# Shaping a small helical binder for a DUF302 protein

Our target was a DUF302 domain-containing protein from Actinomycetes. The site lay mainly along a helix near its C-terminus and the loop that runs from there to the end of the chain.

Target sequence: MAHGNFTEHVIRRWQLPLGRAYDDATADFERLVPPIEAQRFQSLNSWEENVALVHAIAPLGLMRFGSIDALPYMRTSGTDRPGIEYLVGNHTIAERMYRHEPATMLYAPLRLLIYADDAGEAVLVIDQPSMLFGSLGDRADVAAVGRELDHKVAGVLAAMGVDVPPALAQVSIP

The starting minibinder, 63 residues long: MKISYTEFYTKAKEKGLNMSDPDDVKTFNSLVFGQDDLTDDEAESLSYEYSSLMEVVEIILAR

In silico complex, binder last:
Amino acid sequence: MAHGNFTEHVIRRWQLPLGRAYDDATADFERLVPPIEAQRFQSLNSWEENVALVHAIAPLGLMRFGSIDALPYMRTSGTDRPGIEYLVGNHTIAERMYRHEPATMLYAPLRLLIYADDAGEAVLVIDQPSMLFGSLGDRADVAAVGRELDHKVAGVLAAMGVDVPPALAQVSIP
Amino acid sequence: MKISYTEFYTKAKEKGLNMSDPDDVKTFNSLVFGQDDLTDDEAESLSYEYSSLMEVVEIILAR
């Protein structure tokens, strides 16, 4: 139900205390979610090679496409809270949305934040992928990829020892 | 219609299904949801979603 030049949608934002120090949590996350190393992908000559390389380097299916560390930009304001925003994704998964709906690049790669609370303990923040991608239209194939990405996020959380929110690890049919 | 990851995993294992196989996804949806009308393309899309969930549950069980 479009409203001319805009749409409105509900998001589900997860704010997950990780129960560990900020530096420990980010080191673990970065070990589990490796950088894409774009030069390795730029030399490939087929989609099949892309898929194979992703499987070889990213066993949990997600890679870091970039990050923004808060303190290098903000410390001179007097702000000293550690925080890092990651762009996290998998282009071999995202292509199955992009081929049908290029607007999915508004939300892919996923934006994932880890910051230190007042006690120095990590909090992970992410908007639920299926809710974001589902907001772009009624395509069942895009919605299925959104739920697949919920599961990829759930897999990272589980590998970090975090209790997985049930909403990130369930099956729905249209 | 939604099911938990525990129910999903248990039912897939009890039925001996490979959730990476779209034919097994069709079988799962027929038996568990009463859904018999998946196209091949729909089943393929779901196989990625379903196999990802199997992997999540395996990670949880390994902890």

The target helix offered a polar patch at Arg147, Glu148, His151 and Lys152, followed by the small residues Ala154, Gly155, Ala158 and Ala159. The target's tail added Ala169, Val171, Ser172, Ile173 and Pro174. The binder laid its third helix along this site, while its N-terminus and first two helices met the tail.

The structures and outcomes here were all computed, so treat them as plausible guesses rather than measurements. Each mutant was made from the best design so far, the current lead, and compared with it.

## 1. Positions 2, 29, 52 and 60

Changing lysine 2 to glutamate, asparagine 29 to aspartate, serine 52 to alanine and isoleucine 60 to glutamine in the binder strengthened predicted binding. Binder Ser52 had hydrogen-bonded to target Lys152, whereas Ala52, a residue well suited to helices, rested against target His151 and Lys152. The other three positions only grazed the target, before and after.

Elsewhere, the binder's N-terminus lost its backbone pairing with the target's tail. Binder Tyr50 traded contact with target Val171 for a hydrogen bond to the Ser172 backbone, and binder Leu38 and Tyr48 reached target Pro174 and Glu148, respectively. No single change could take the credit, and all four were carried forward.

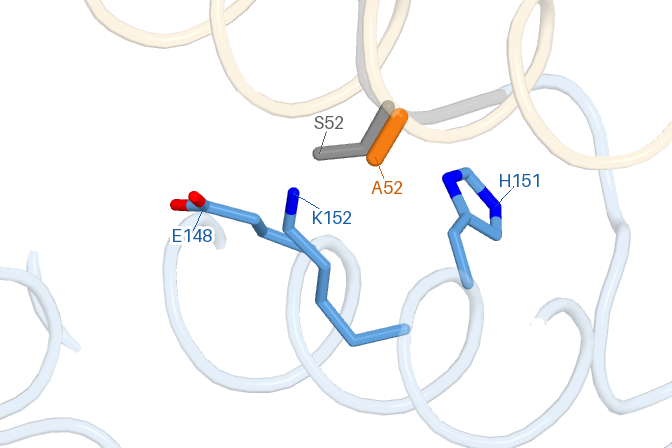
Serine 52 to alanine beside target Glu148, His151 and Lys152, with the old side chain gray, the new one orange and the target's residues blue. Throughout, dashed lines are the polar contacts of just the one model drawn; a bond that most other predictions lack is treated as absent in the text.

## 2. Position 53

The leucine 53 to isoleucine mutant was predicted to be a far worse binder than the current lead. From the binder's third helix, Leu53 had nestled against target His151, Ala169 and Val171, but isoleucine missed Ala169. The two are similarly greasy, so shape probably mattered: isoleucine branches closer to the backbone.

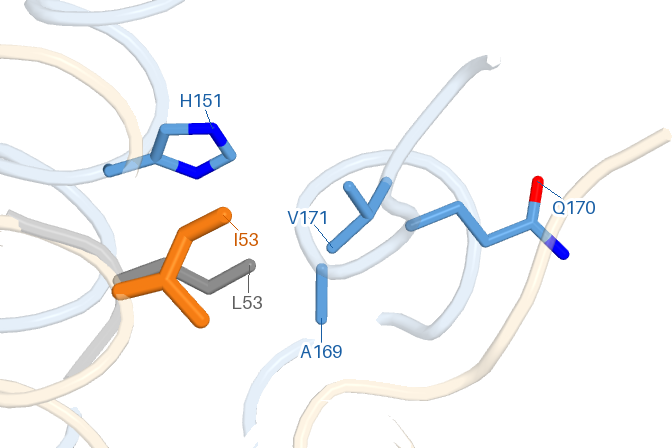
Leucine 53 to isoleucine, with target His151, Ala169, Gln170 and Val171.

## 3. Positions 35, 49, 53 and 55

Given glutamine 35 to aspartate, glutamate 49 to isoleucine, leucine 53 to isoleucine and glutamate 55 to aspartate, the mutant was expected to fall far short of the current lead. No reliable binding arrangement emerged. Binder Glu49 and Glu55 had formed salt bridges with target Arg147 and Lys152, respectively, but Ile53 had already been damaging alone, so we could not simply blame those bridges.

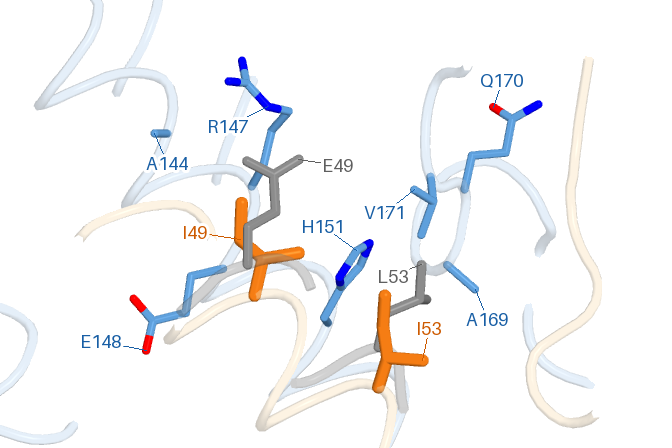
Glutamate 49 to isoleucine and leucine 53 to isoleucine, near target Arg147, His151, Ala169 and Val171.

## 4. Position 49

For glutamate 49 to leucine, the computed verdict on binding was strongly unfavorable. Glu49, on the binder's third helix, had lain against target Arg147 and His151, pairing with the arginine's charge and hydrogen-bonding to target Ser172. The mutant could not be placed with confidence. A sizeable hydrocarbon probably suited these polar surroundings poorly.

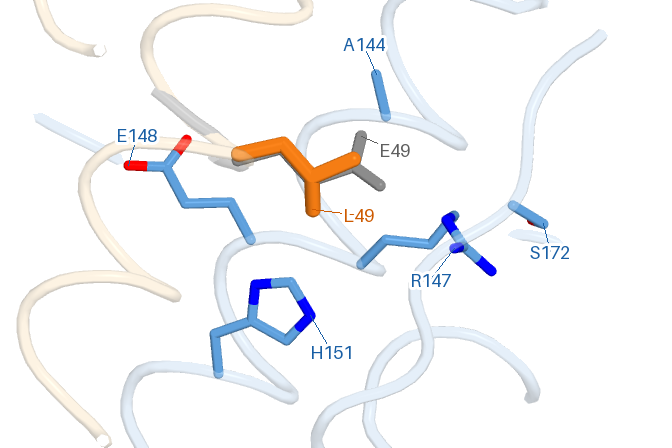
Glutamate 49 to leucine among target Arg147, Glu148, His151 and Ser172.

## 5. Position 53

Consider leucine 53 to histidine, which greatly worsened modelled binding. Binder His53 still touched target His151 and Val171, and replaced leucine's packing against target Ala169 with a hydrogen bond to its backbone. Binder Glu49 and Tyr50 meanwhile lost hydrogen bonds. A new polar contact apparently could not make up for leucine's fit.

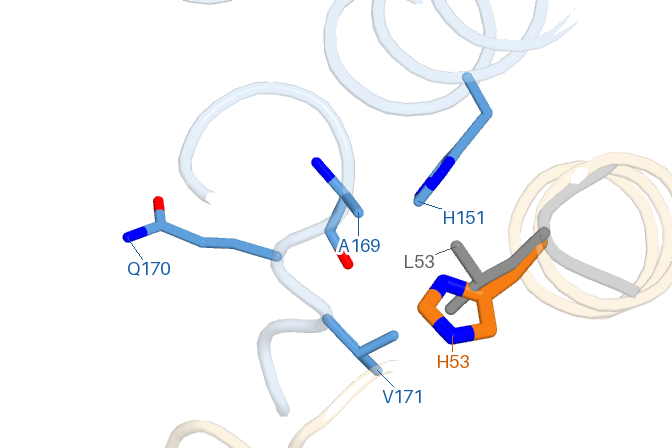
Leucine 53 to histidine beside target His151, Ala169 and Val171.

## 6. Position 49

Changing glutamate 49 to lysine in the binder weakened predicted binding. Lys49 stayed against target Arg147 and His151 and found a hydrogen bond to the target's Val171 backbone, but the salt bridge and the bond to target Ser172 disappeared. A positive charge beside arginine was a likely cost, although lysine's flexibility and polar tip may explain why it did less harm than leucine.

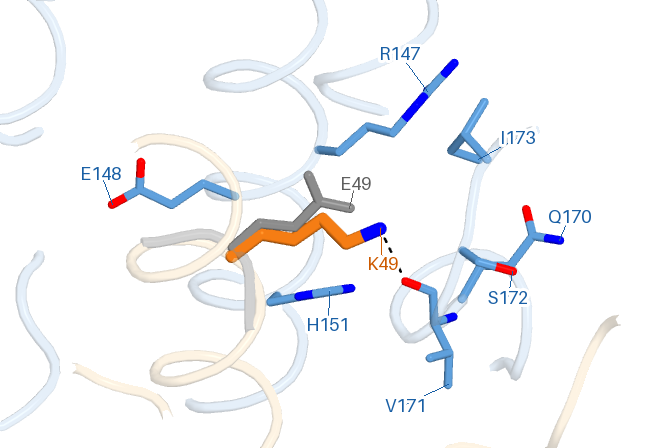
Glutamate 49 to lysine, with target Arg147, His151, Val171 and Ser172.

## 7. Position 53

The leucine 53 to glutamine mutant was modelled as a much poorer binder than the current lead. Like isoleucine, glutamine kept target His151 and Val171 but let go of Ala169. Binder Leu38 and Tyr50 also lost their holds on the target's tail. Glutamine has ample length, so reach alone seemed insufficient without leucine's nonpolar, forked end.

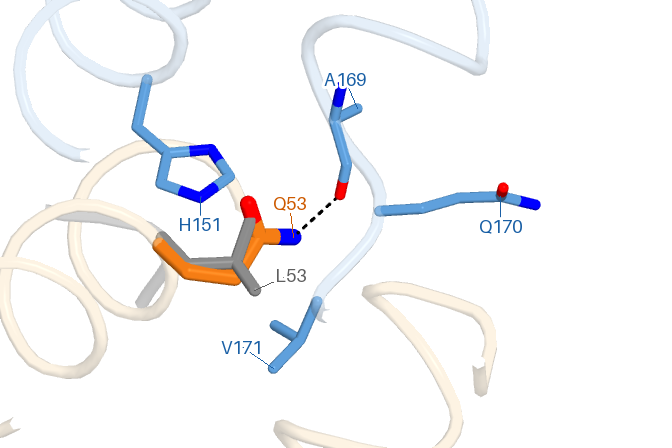
Leucine 53 to glutamine near target His151, Ala169 and Val171.

## 8. Position 49

With glutamate 49 changed to serine, the mutant was expected to bind about as well as the current lead. Binder Ser49 gave up the salt bridge to target Arg147, touched target Glu148 and kept the backbone hydrogen bond to target His151. Binder Tyr50 gained contact with target Val171. The bridge therefore looked dispensable when a small polar residue stood in. With no clear gain, the lead kept its glutamate.

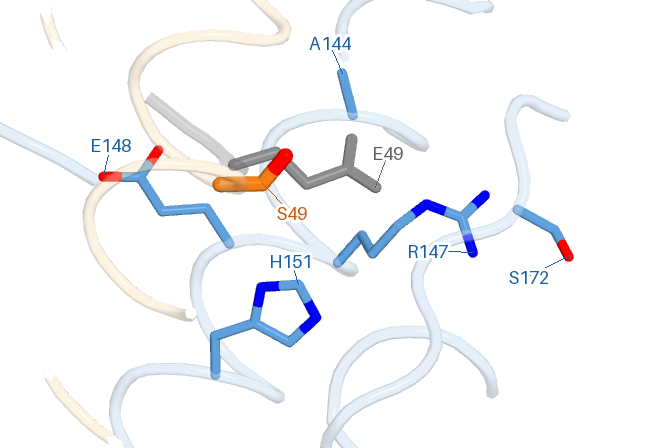
Glutamate 49 to serine beside target Arg147, Glu148 and His151.

## 9. Position 50

Looking at tyrosine 50 to isoleucine, we found the predicted effect on binding unfavorable. On the binder's third helix, Tyr50 had hydrogen-bonded to the backbone of target Ser172. Isoleucine, shorter and without a hydroxyl, leaned on target Val171 instead. An exposed loop backbone offers polar partners, which tyrosine probably served better.

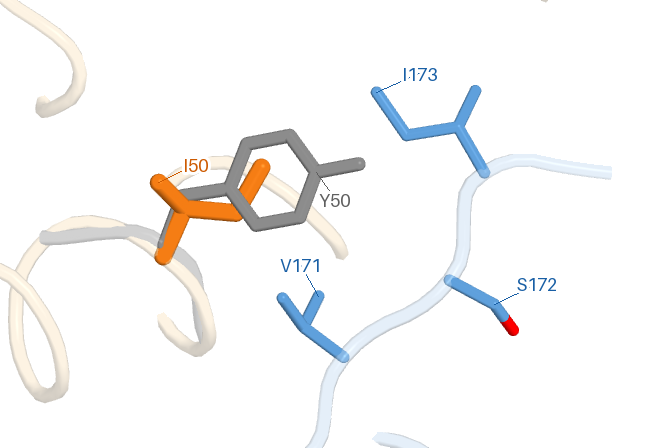
Tyrosine 50 to isoleucine, with target Val171, Ser172 and Ile173.

## 10. Position 53

Now take leucine 53 to threonine, which sharply reduced computed binding. Binder Thr53 hydrogen-bonded to target His151 and touched Val171, but did not pack against target Ala169. The binder's N-terminus regained its backbone pairing with the tail, without rescuing the mutant. Once more, leucine's nonpolar fit seemed to be what was missing.

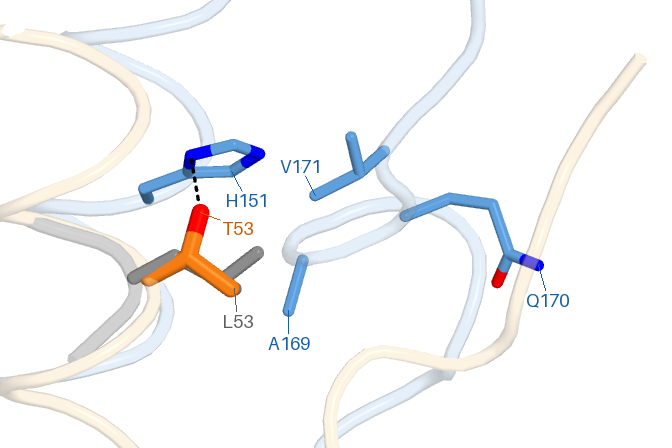
Leucine 53 to threonine among target His151, Ala169 and Val171.

## 11. Positions 5, 8, 35 and 38

Changing tyrosine 5 to leucine, phenylalanine 8 to tryptophan, glutamine 35 to tryptophan and leucine 38 to tryptophan left predicted binding about as it was. In the binder's first helix, Leu5 had a looser hold on target Ala169, while Trp8 maintained contact with target Val171. Both loop tryptophans lay against target Pro174, but binder Tyr50 lost its hydrogen bond. Gains and losses may have cancelled, and none of the changes was kept.

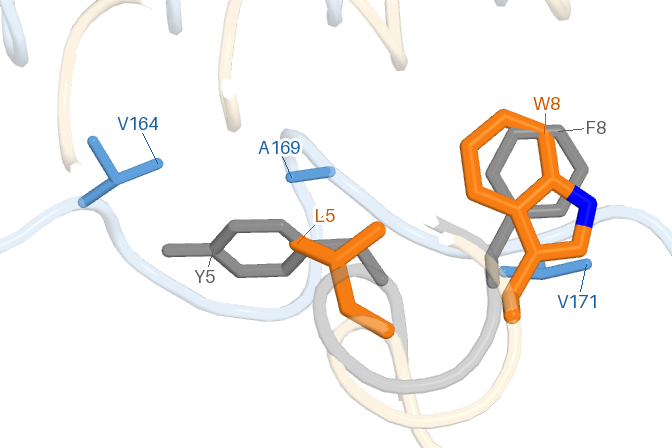
Tyrosine 5 to leucine and phenylalanine 8 to tryptophan, near target Val164, Ala169 and Val171.

## 12. Positions 2, 5, 33 and 55

The mutant combining glutamate 2 to proline, tyrosine 5 to leucine, phenylalanine 33 to leucine and glutamate 55 to phenylalanine was predicted to be a worse binder than the current lead. Binder position 55 exchanged its salt bridge with target Lys152 for contact with target Leu60. Binder Leu5 only brushed target Ala169, Leu33 had no consistent partner, and position 2 stayed peripheral. Several contacts loosened together, so the cause remained open.

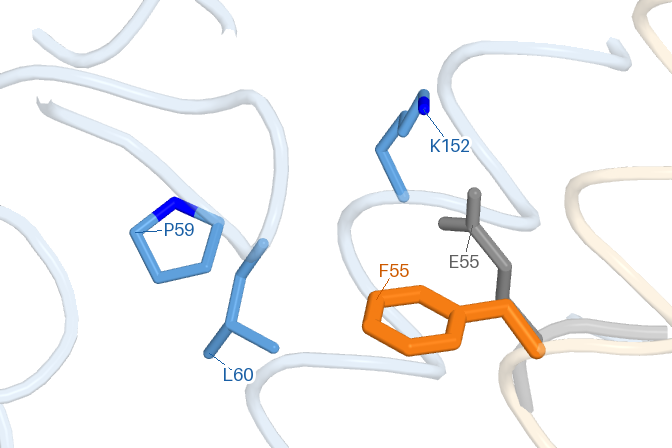
Glutamate 55 to phenylalanine beside target Pro59, Leu60 and Lys152.

## 13. Positions 2, 8, 52 and 56

Given glutamate 2 to leucine, phenylalanine 8 to tyrosine, alanine 52 to glutamine and valine 56 to isoleucine, binding was expected to fall well below that of the current lead. Binder Ala52 and Val56 had sat against the target helix, and Phe8 against target Val171. Larger residues may have crowded those spots, but there was no trustworthy complex in which to check.

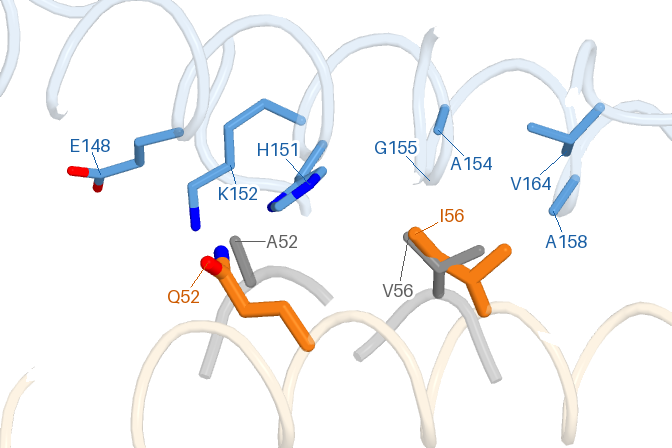
Valine 56 to isoleucine and alanine 52 to glutamine, with target His151, Lys152, Ala154 and Gly155.

## 14. Position 49

For glutamate 49 to tyrosine, the modelled binding verdict was heavily unfavorable. The binder found no convincing placement, so nothing showed what replaced glutamate's contacts with target Arg147, His151 and Ser172. Together with leucine, this suggested that the polar patch disfavored bulky, largely hydrophobic side chains here.

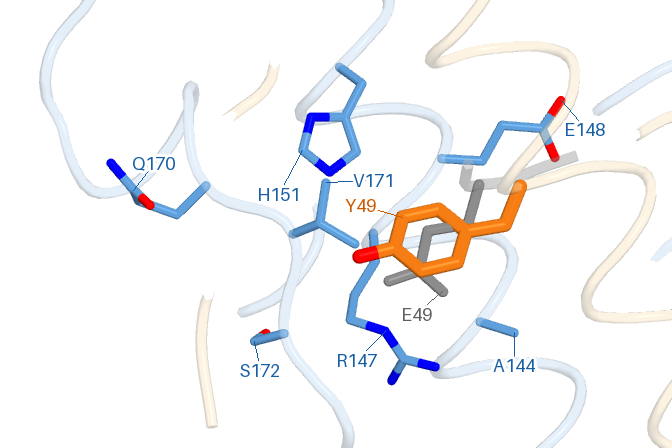
Glutamate 49 to tyrosine near target Arg147, Glu148, His151 and Ser172.

## 15. Positions 2, 3, 29 and 38

Consider glutamate 2 to alanine, isoleucine 3 to lysine, aspartate 29 to methionine and leucine 38 to phenylalanine, which together left computed binding roughly unchanged. Met29, on the binder's second helix, settled against target Pro174 as loop position 38 lost that contact, perhaps an even trade. Binder positions 2 and 3 had little contact either way. The lead stayed as it was.

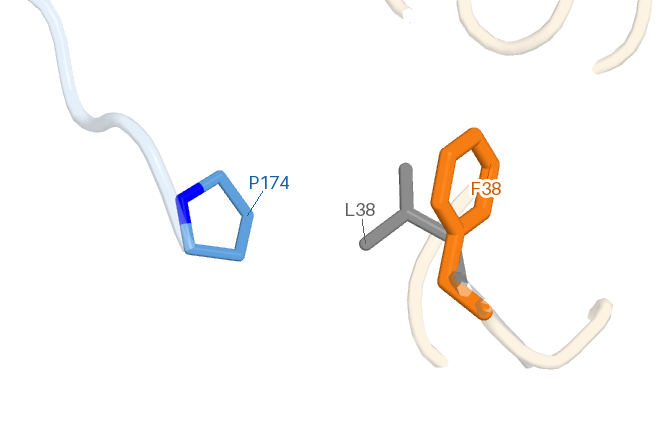
Leucine 38 to phenylalanine, with target Pro174.

## 16. Positions 46, 48, 53 and 60

Changing leucine 46 to alanine, tyrosine 48 to phenylalanine, leucine 53 to glutamine and glutamine 60 to tryptophan in the binder's third helix severely weakened predicted binding. Binder Leu46 had touched target Pro174, and Tyr48 had met target Arg96 and Glu148, but the new arrangement was too uncertain to read. Gln53 alone had been very costly, so we learned little about its companions.

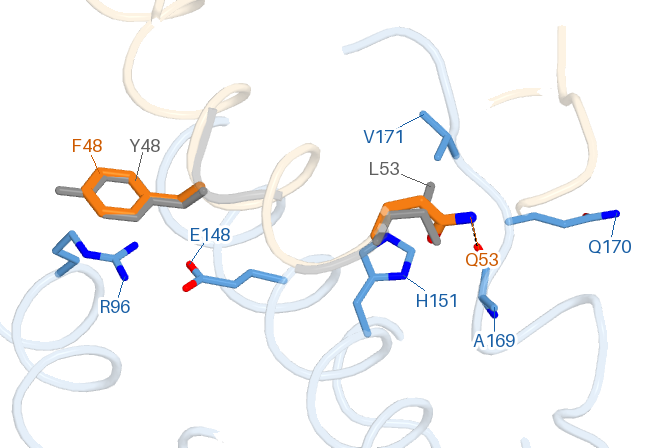
Leucine 53 to glutamine and tyrosine 48 to phenylalanine, near target Arg96, Glu148, His151 and Val171.

## 17. Positions 48, 52, 60 and 63

The mutant with tyrosine 48 to glutamate, alanine 52 to glycine, glutamine 60 to phenylalanine and arginine 63 to glutamine was computed to bind far worse than the current lead. Binder Glu48 brought a negative charge close to target Glu148. Binder Gly52 lost alanine's contacts, and glycine also tends to loosen helices. At the binder's end, Gln63 lacked arginine's hydrogen bond to the target's Ala159 backbone. Any of these might have outweighed the new packing of binder Phe60 against target Ala158, Val164 and Ala169.

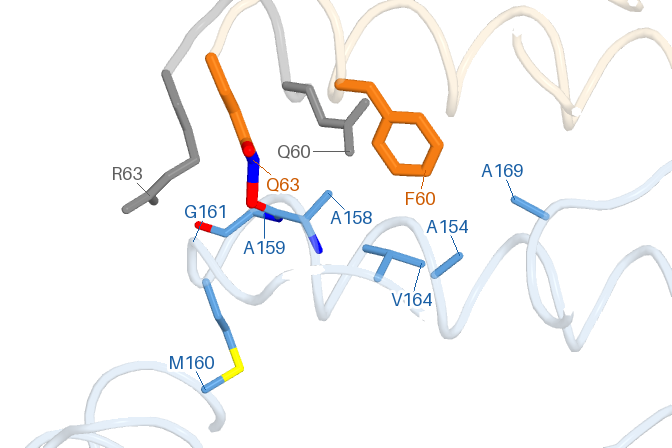
Arginine 63 to glutamine and glutamine 60 to phenylalanine, beside target Ala158, Ala159, Gly161, Val164 and Ala169.

## 18. Position 33

Given phenylalanine 33 to leucine alone, the mutant was expected to surpass the current lead in binding. On the binder's second helix, Phe33 had covered target Val171 and Ile173. Leucine kept only Ile173, while binder Ile3 closed in on target Val171, so the smaller side chain may have let its neighbors settle around the tail. This mutant became the current lead. The same change had been part of the weaker mutant 12, a reminder that a group can conceal a useful member.

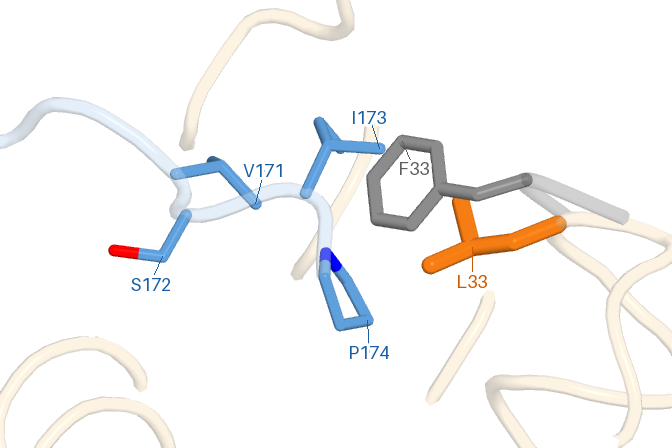
Phenylalanine 33 to leucine, with target Val171, Ser172, Ile173 and Pro174.

## 19. Position 8

For phenylalanine 8 to isoleucine, the predicted binding verdict was strongly unfavorable against the new lead. The ring, on the binder's first helix, had pressed against target Val171, which isoleucine scarcely reached. Binder Ile3, Leu46 and Glu49 also lost contacts with the tail, suggesting that the ring had helped organize this side of the interface. Phe8 was retained.

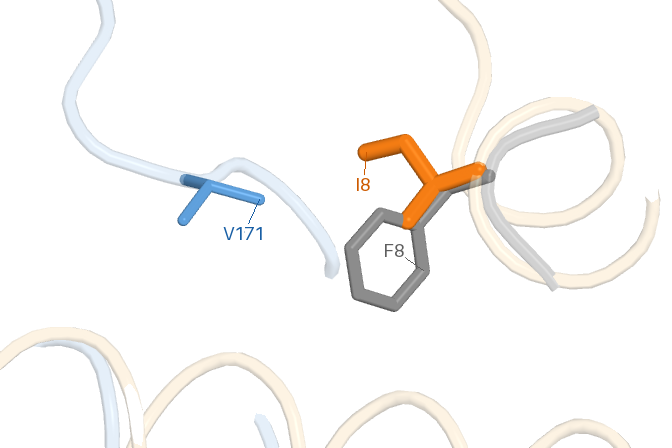
Phenylalanine 8 to isoleucine beside target Val171.

## The resulting design

Mutant 18 was the best overall, with a confidently modelled interface and far better predicted binding than the start. It carried lysine 2 to glutamate, asparagine 29 to aspartate, phenylalanine 33 to leucine, serine 52 to alanine and isoleucine 60 to glutamine.

Its sequence: MEISYTEFYTKAKEKGLNMSDPDDVKTFDSLVLGQDDLTDDEAESLSYEYSALMEVVEIQLAR

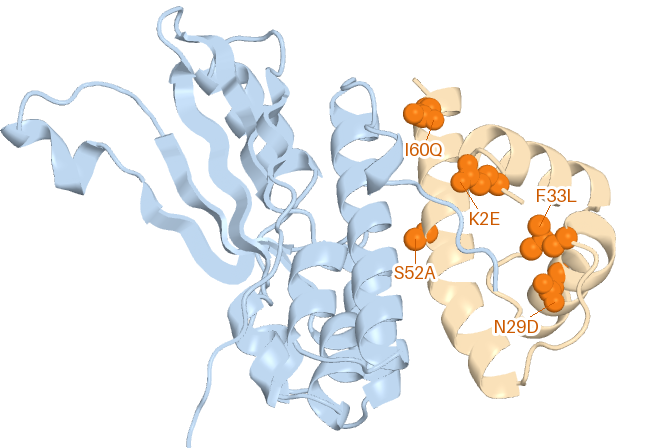
The whole final complex, with the target pale blue, the binder pale orange and the side chains that differ from the start as orange spheres.

## What this target wanted from a binder

Above all, the predictions favored leucine at binder position 53, fitted among target His151, Ala169 and Val171. Isoleucine, histidine, glutamine and threonine all fared far worse, even when they added a hydrogen bond. At binder position 49, facing the polar patch, they favored glutamate or serine, disfavored lysine and strongly disfavored leucine and tyrosine.

Along the target's tail, they favored an aromatic ring at binder position 8, leucine over phenylalanine at 33, and tyrosine over isoleucine at 50. The binder's edge near target Pro174 appeared tolerant, though extra bulk there brought no evident gain. Backbone pairing through the binder's N-terminus was a poor guide, since it reappeared in several weaker mutants.

The remaining evidence came from grouped changes and was less certain. It supported keeping binder Ala52 and Val56 compact against the target helix, Glu55 opposite target Lys152, Arg63 by the target's Ala159 backbone, and Tyr48, rather than an acid, beside target Glu148. Overall, the predictions favored closely fitting nonpolar side chains along the tail, and avoiding greasy bulk or like charges at the polar patch.